Q: What are the target and the starting binder?

A: The target is a DUF6950 domain-containing protein from Aeromonas, possibly just one domain of it: MELHELIEQYRGQFRSPSTCDCLSMILHYLGDDIHIEQIAGRYKTQRGAFRTIPKLTGYPSIDDYLKQHCEPVTPLFCRDGDIVIAQGHIAIIAGGYLFGVITNFDGFEQFGYKSFDITSLNTTGVYIFRKR

The starting minibinder has 79 residues: QPYTQAEIDELRALSAERIRVENRLNAEVDEDASASDEVDDEEVEDAIDNLFWSLVFEGATPAQLLRFQRNWIERRAAQ

Predicted structure:
């Protein structure tokens, strides 16, 4: 799926664990219908995802999955469409912003854009991957 | 923006309560999950660290993050 099509599909949507969250969005972006179907309805929260998805898929983490399906990218060379992983948060670089689930102060979680400082991407525990 | 000790204490309490809610919700769909009210201090610390990563990406103040956690718990506990 192309980046702009993905963003048009997700922006403004409320987060729904396992069907409309950052993980399901990334699987859709990569065209992985098998794992989309495998995880749907199988967790209710992010912590549930960390517990359940390794048992369902055999991948210990999203990092291990992305290492096998994507190319690692150093932060200096990141570009639009690259996937950023940081401490259980997943986003896609788009137009100088990060696109992903953001929180609002009433406790809702929605897909949207957030600004970032490039130096925050070059931090321990932050990983960047490129779709093949 | 530094957090006061009172804000840190409230974050710990809210994070523990959020974990209890999450455990109950996940027990509905995961046969290996426990709905126990016991919460390990290390789990709370990890949950707080995850919230601080949200602050880096979203720019939330301490008051905003505390309000987010309270609202999340209230909404999900009503399910």
């Amino acid at each position: 799926m192309e980046l702009h099509e993905l963003i048009e599909q997700y922006r403004g949507q409320f987060r729904s664990p396992s069907t409309c969250d950052c993980l399901s969005m990334i699987l859709h972006y990569l065209g992985d219908d098998i794992h989309i179907e495998q995880i749907a309805g199988r967790y209710k929260t992010q912590r549930g995802a960390f517990r359940t998805i390794p048992k369902l898929t055999g991948y210990p983490s999203i990092d291990d999955y992305l290492k096998q399906h994507c190319e690692p990218v150093t932060p200096l060379f990141c570009r639009d469409g690259d996937i950023v992983i940081a401490q259980g948060h997943i986003a896609i670089i788009a137009g100088g912003y990060l696109f992903g689930v953001i929180t609002n102060f009433d406790g809702f979680e929605q897909f949207g854009y957030k600004s970032f400082d490039i130096t925050s991407l070059n931090t321990t525990g932050v990983y960047i991957f490129r779709k093949r | 923006q530094p957090y006061t000790q009172a804000e840190i204490d409230e974050l710990r309490a809210l994070s523990a309560e959020r974990i209890r809610v999450e455990n109950r919700l996940n027990a509905e769909v995961d046969e290996d999950a426990s709905a126990s009210d016991e919460v390990d201090d290390e789990e709370v610390e990890d949950a707080i660290d995850n919230l601080f990563w949200s602050l880096v990406f979203e720019g939330a103040t301490p008051a905003q993050l505390l309000r987010f956690q309270r609202n999340w718990i209230e909404r999900r506990a009503a399910q």

Q: Where does the binder sit?

A: Its first helix lies along a positively charged target stretch from Arg42 to Lys55. Its second helix and the following loop meet target strands around His89 and Ile102, while its third helix covers target residues Phe105 to Glu109. All structures here, and all gains, losses and ties in binding, come from computation rather than measurement.

Q: Val29, in the binder's first helix, rests against the target's Arg42, Tyr43 and Lys44. What does V29D do?

A: It is predicted to impair binding. No reliable pose emerges, so the loss of nonpolar contact is only a possible cause.

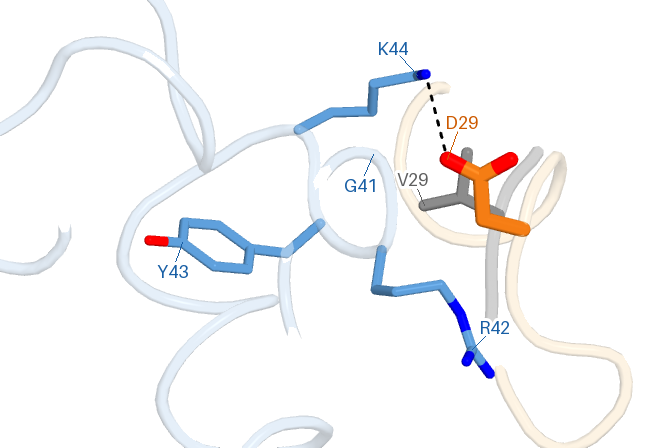
V29D near target Arg42, Tyr43 and Lys44, with the old side chain gray, the new one orange and target residues blue. Here and below, any dashes link polar atoms that lie close in one sampled model; the text follows the consensus of the predictions, so the two can differ.

Q: What about F68P in the third helix, where the ring touches target Thr103, Gly107 and Glu109?

A: Predicted binding holds about level. Proline keeps only Thr103, but binder Arg18 gains a salt bridge to target Glu109, which may compensate.

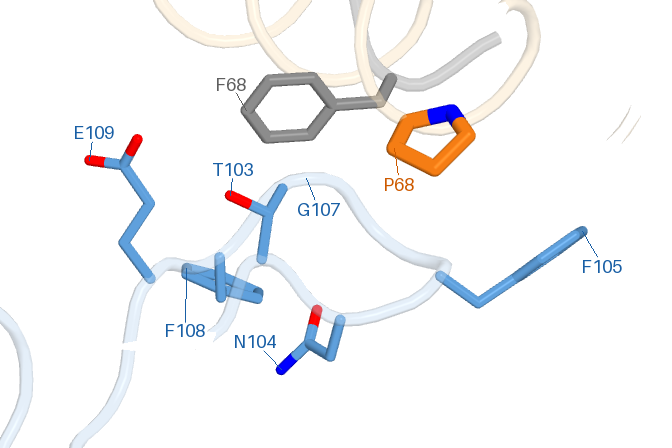
F68P beside target Thr103, Gly107 and Glu109.

Q: Asn26, in the first helix, hydrogen-bonds to the target's Lys44 backbone and to Thr45, and touches Gly48. How does N26Y fare?

A: This variant is predicted to impair binding and cannot be placed with confidence. The ring may be too bulky for the spot.

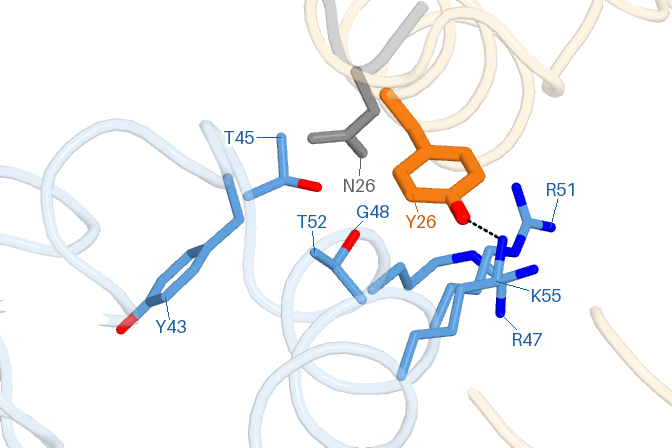
N26Y near target Thr45, Arg47 and Gly48.

Q: Binder loop residue Glu58 touches target Ile102 and hydrogen-bonds to Thr103. What if E58D shortens it?

A: Little change in binding is predicted. Aspartate leaves Ile102, keeps a hydrogen bond to Thr103 and forms a salt bridge with Lys114, apparently an even trade.

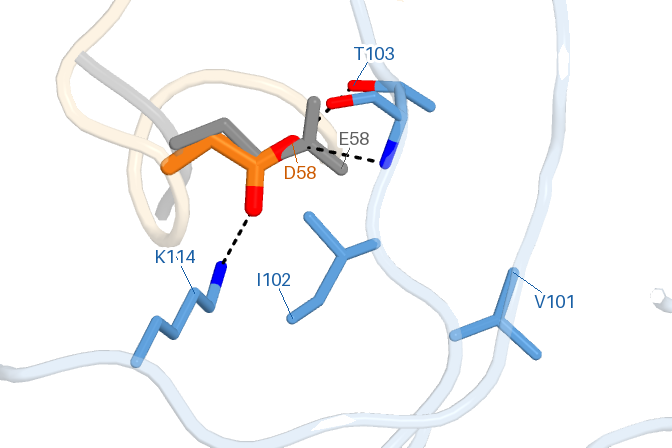
E58D with target Ile102, Thr103 and Lys114.

Q: Back at Asn26, with its bonds to target Lys44 and Thr45, what does N26D do?

A: The mutation is predicted to improve binding and enters the parent sequence. Aspartate keeps those bonds and adds one to the Gly48 backbone. A small, negative side chain probably suits the backbone NH groups at the start of this target helix.

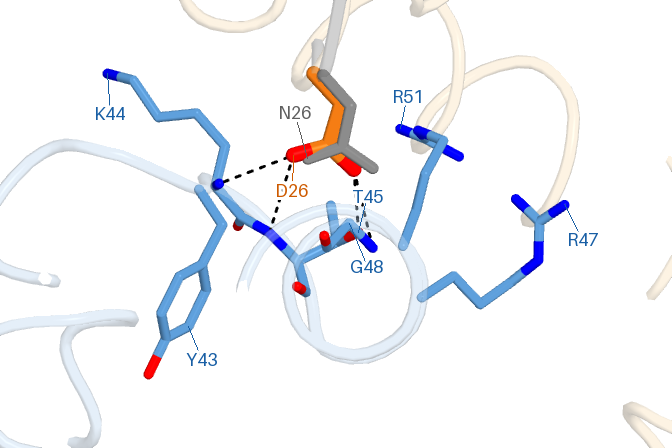
N26D with target Lys44, Thr45 and Gly48.

Q: Gln64, in the third helix, leans on target Phe105. What follows from Q64A?

A: Binding is predicted to be impaired. Alanine still reaches Phe105, but binder Ala60 no longer does, so the ring may be less well covered.

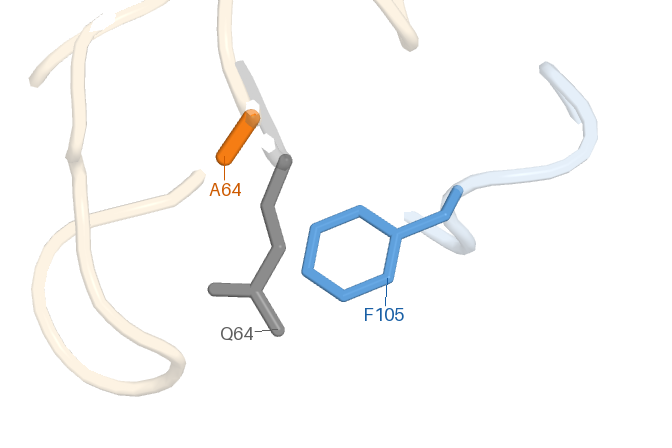
Q64A beside target Phe105.

Q: Ile19, in the first helix, lies against target Arg47. And with I19Y?

A: The variant is predicted to preserve binding. Tyrosine also lies against Arg47, and its backbone hydrogen-bonds to it. Either large side chain seems able to cover the arginine.

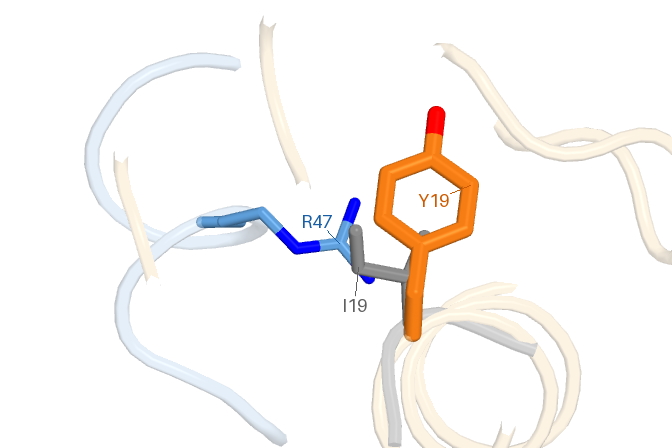
I19Y beside target Arg47.

Q: Asn50, in the second helix, hydrogen-bonds to target His89. What does N50Y bring?

A: It is predicted to improve binding, so the parent sequence now carries N26D and N50Y. Tyrosine keeps the backbone hydrogen bond and nestles against target Gln46, Phe50, Gly88 and His89, probably filling space that asparagine leaves open.

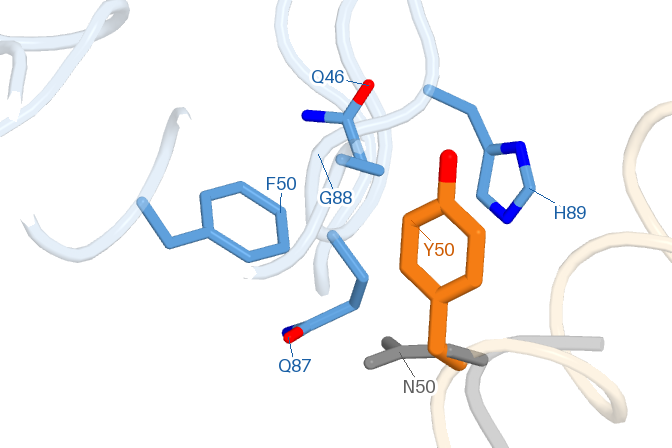
N50Y among target Gln46, Phe50, Gly88 and His89.

Q: Val29 again touches target Arg42, Tyr43 and Lys44. How does V29D fare in this parent sequence?

A: Here too it is predicted to impair binding. Aspartate forms a salt bridge with Lys44 but gives up valine's close packing, which appears to be worth more.

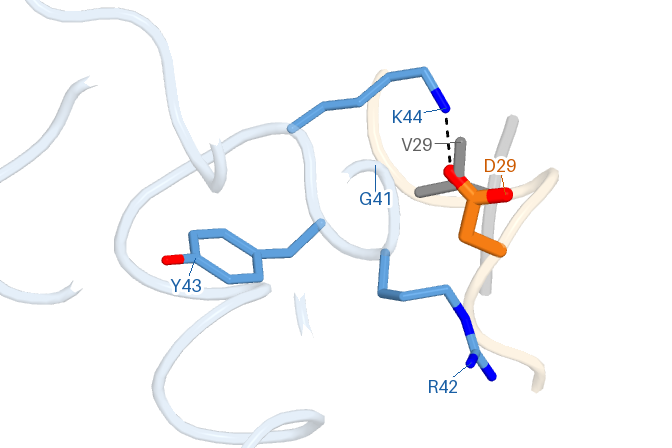
V29D in the updated parent sequence, near target Arg42, Tyr43 and Lys44.

Q: What happens when I19D replaces the isoleucine lying against target Arg47?

A: It is predicted to impair binding severely, although aspartate still touches Arg47 and adds a salt bridge. Binder Tyr50 loses target Phe50, but the contacts hardly explain so large a drop. The position may need nonpolar bulk, which isoleucine and tyrosine share.

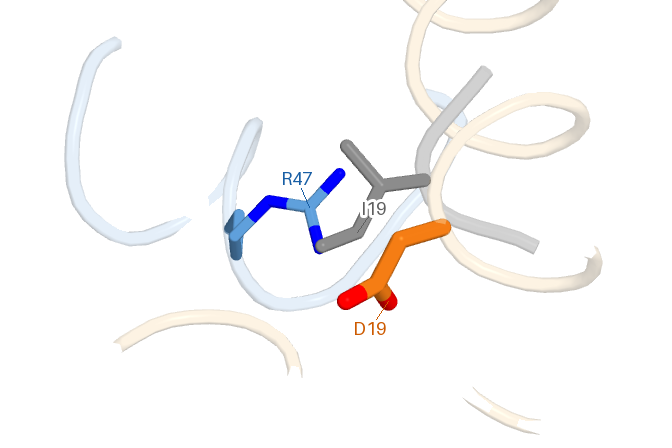
I19D beside target Arg47.

Q: Binder Tyr50 touches target Gln46, Phe50, Gly88 and His89. What about Y50H?

A: Histidine is predicted to impair binding. It gains hydrogen bonds to Gln46 and the Gln87 backbone but misses Phe50, suggesting that the larger, less polar ring fits better.

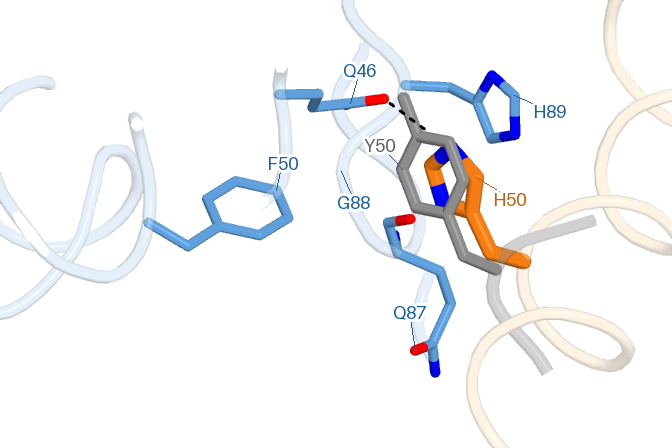
Y50H among target Gln46, Phe50, Gln87 and His89.

Q: Arg67, in the third helix, touches target Phe105. What does R67V do?

A: Predicted binding is essentially unchanged. Valine keeps the contact, so the charge seems dispensable.

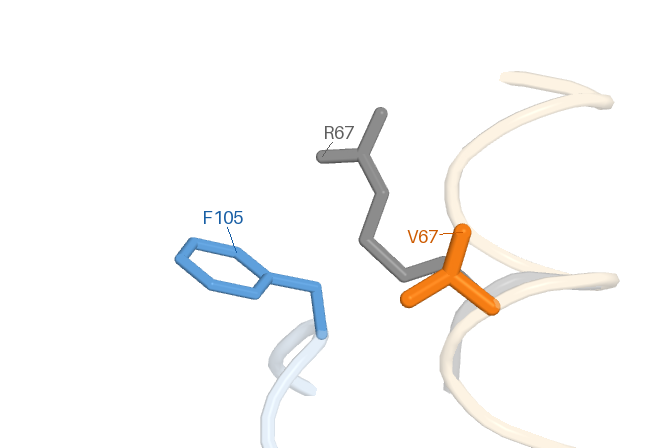
R67V beside target Phe105.

Q: Val56, in the loop after the second helix, has no consistent target contact. What comes of V56P?

A: It is predicted to improve binding greatly and joins the parent sequence. Proline sits against target Ile102 and makes a backbone-to-backbone hydrogen bond with Ser115. The pose shifts: binder Glu58 moves toward target Asp117, and binder Arg18 and Glu28 pair with target Glu109 and Lys44, respectively, though some earlier contacts go. Proline's rigidity may hold the loop in a shape that matches the target's backbone.

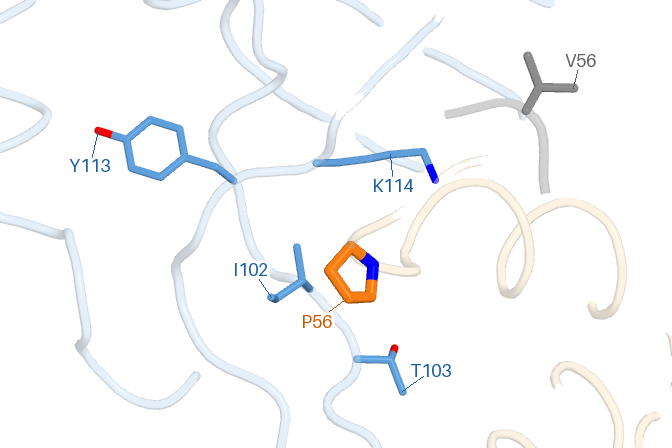
V56P near target Ile102, Tyr113 and Lys114, with the old binder laid onto the new pose.

Q: Glu58 now touches target Phe116 and Asp117, hydrogen-bonding to the Asp117 backbone and Ser120. What about E58K?

A: The reversal of charge is predicted to impair binding sharply. Lysine only grazes this stretch, and binder Phe52 and Phe57 lose their backbone bonds to target Lys114. Lysine cannot accept hydrogen bonds as an acidic side chain does, which probably unsettles the loop.

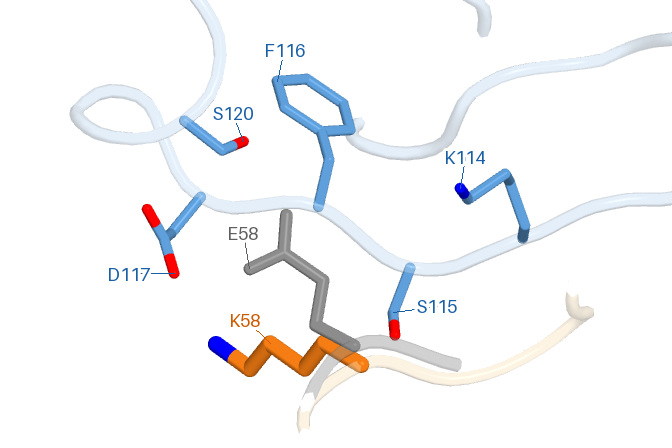
E58K near target Lys114, Phe116, Asp117 and Ser120.

Q: Arg75, in the third helix, hydrogen-bonds to the target's Asp106 backbone and touches Gly107 and Phe108. How does R75M compare?

A: It is predicted to leave binding much the same. Methionine loses the bond but keeps both other contacts, so a long side chain may suffice.

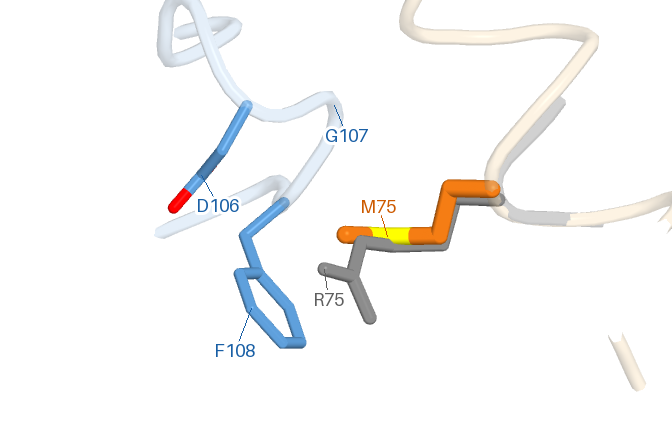
R75M with target Asp106, Gly107 and Phe108.

Q: Binder loop residue Asp30 hydrogen-bonds to target Thr52 and pairs with Lys55. And D30E?

A: No real shift in binding is predicted. Glutamate keeps Thr52 and pairs with Arg51 instead, while binder Asp32 also loses Lys55. The salt bridges here appear flexible.

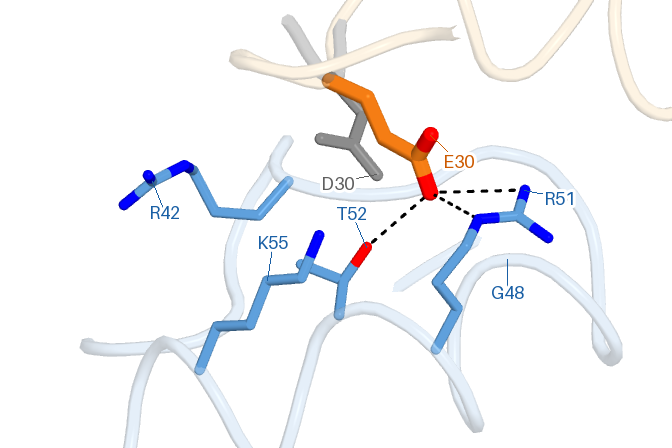
D30E near target Arg51, Thr52 and Lys55.

Q: Glu43, in the second helix, forms a salt bridge with target Arg47. What does E43T do?

A: Binding is predicted to stay similar, though threonine scarcely reaches Arg47. Binder Glu22 also pairs with that arginine and may make this bridge redundant.

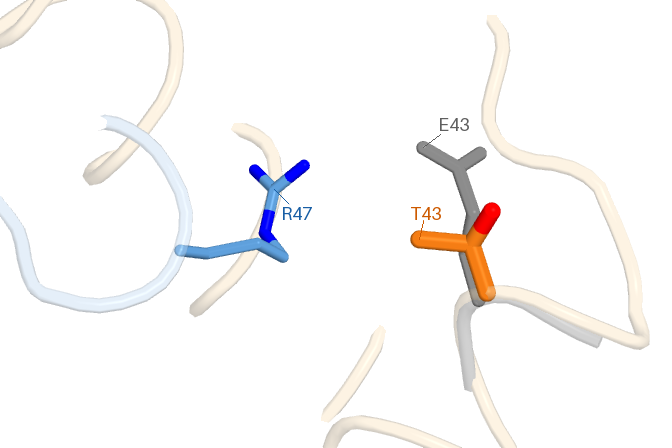
E43T near target Arg47.

Q: Glu22, in the first helix, touches target Thr45 and forms that other bridge to Arg47. What about E22W?

A: This variant is predicted to preserve binding. Tryptophan loses the bridge but lies against both residues, so covering them may be enough while binder Glu43 remains.

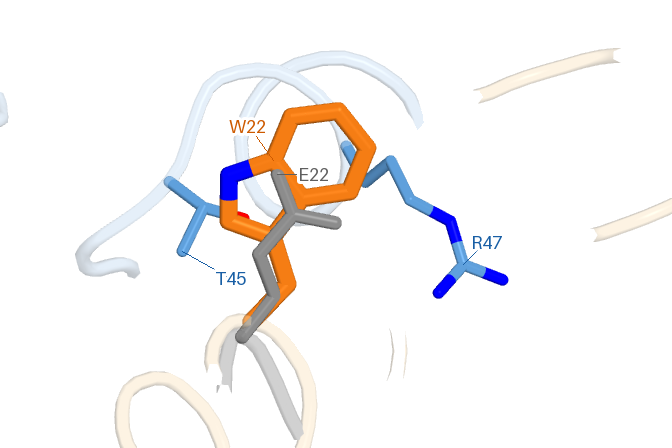
E22W beside target Thr45 and Arg47.

Q: Which design comes out best overall?

A: The parent sequence with N26D, N50Y and V56P, which has a confidently modelled interface and is predicted to bind far better than the start: QPYTQAEIDELRALSAERIRVENRLDAEVDEDASASDEVDDEEVEDAIDYLFWSLPFEGATPAQLLRFQRNWIERRAAQ

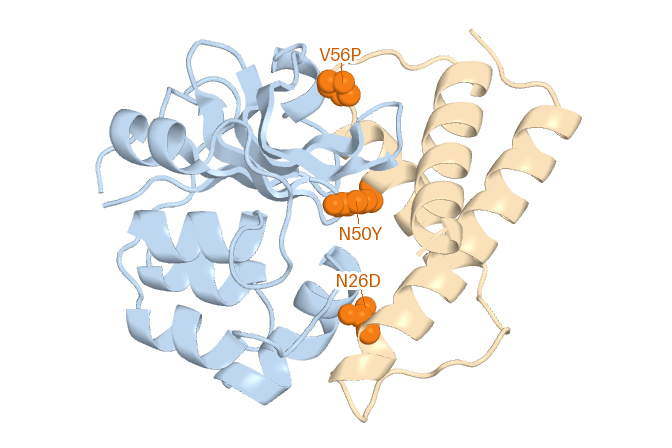
The final complex, with the target pale blue, the binder pale orange and side chains that differ from the start as orange spheres.

Q: What does this target want from a binder?

A: Along the target's charged stretch, the predictions favor a small acidic side chain at binder position 26 for the Lys44 and Thr45 backbone, valine at 29 against Tyr43, and a large, mostly nonpolar residue at 19 over Arg47. On the strands, they favor tyrosine at 50 by His89, proline at 56 against Ile102, and glutamate at 58 to accept hydrogen bonds. Glutamine is preferred to alanine at 64, at least in the earlier pose. Binder positions 22, 30, 43, 67, 68 and 75 each tolerate the one substitution tried.

The predictions argue against tyrosine at 26, histidine at 50, lysine at 58 and aspartate at 19 or 29. Even beside so many positive charges, a new salt bridge is not predicted to make up for replacing a well-placed nonpolar side chain.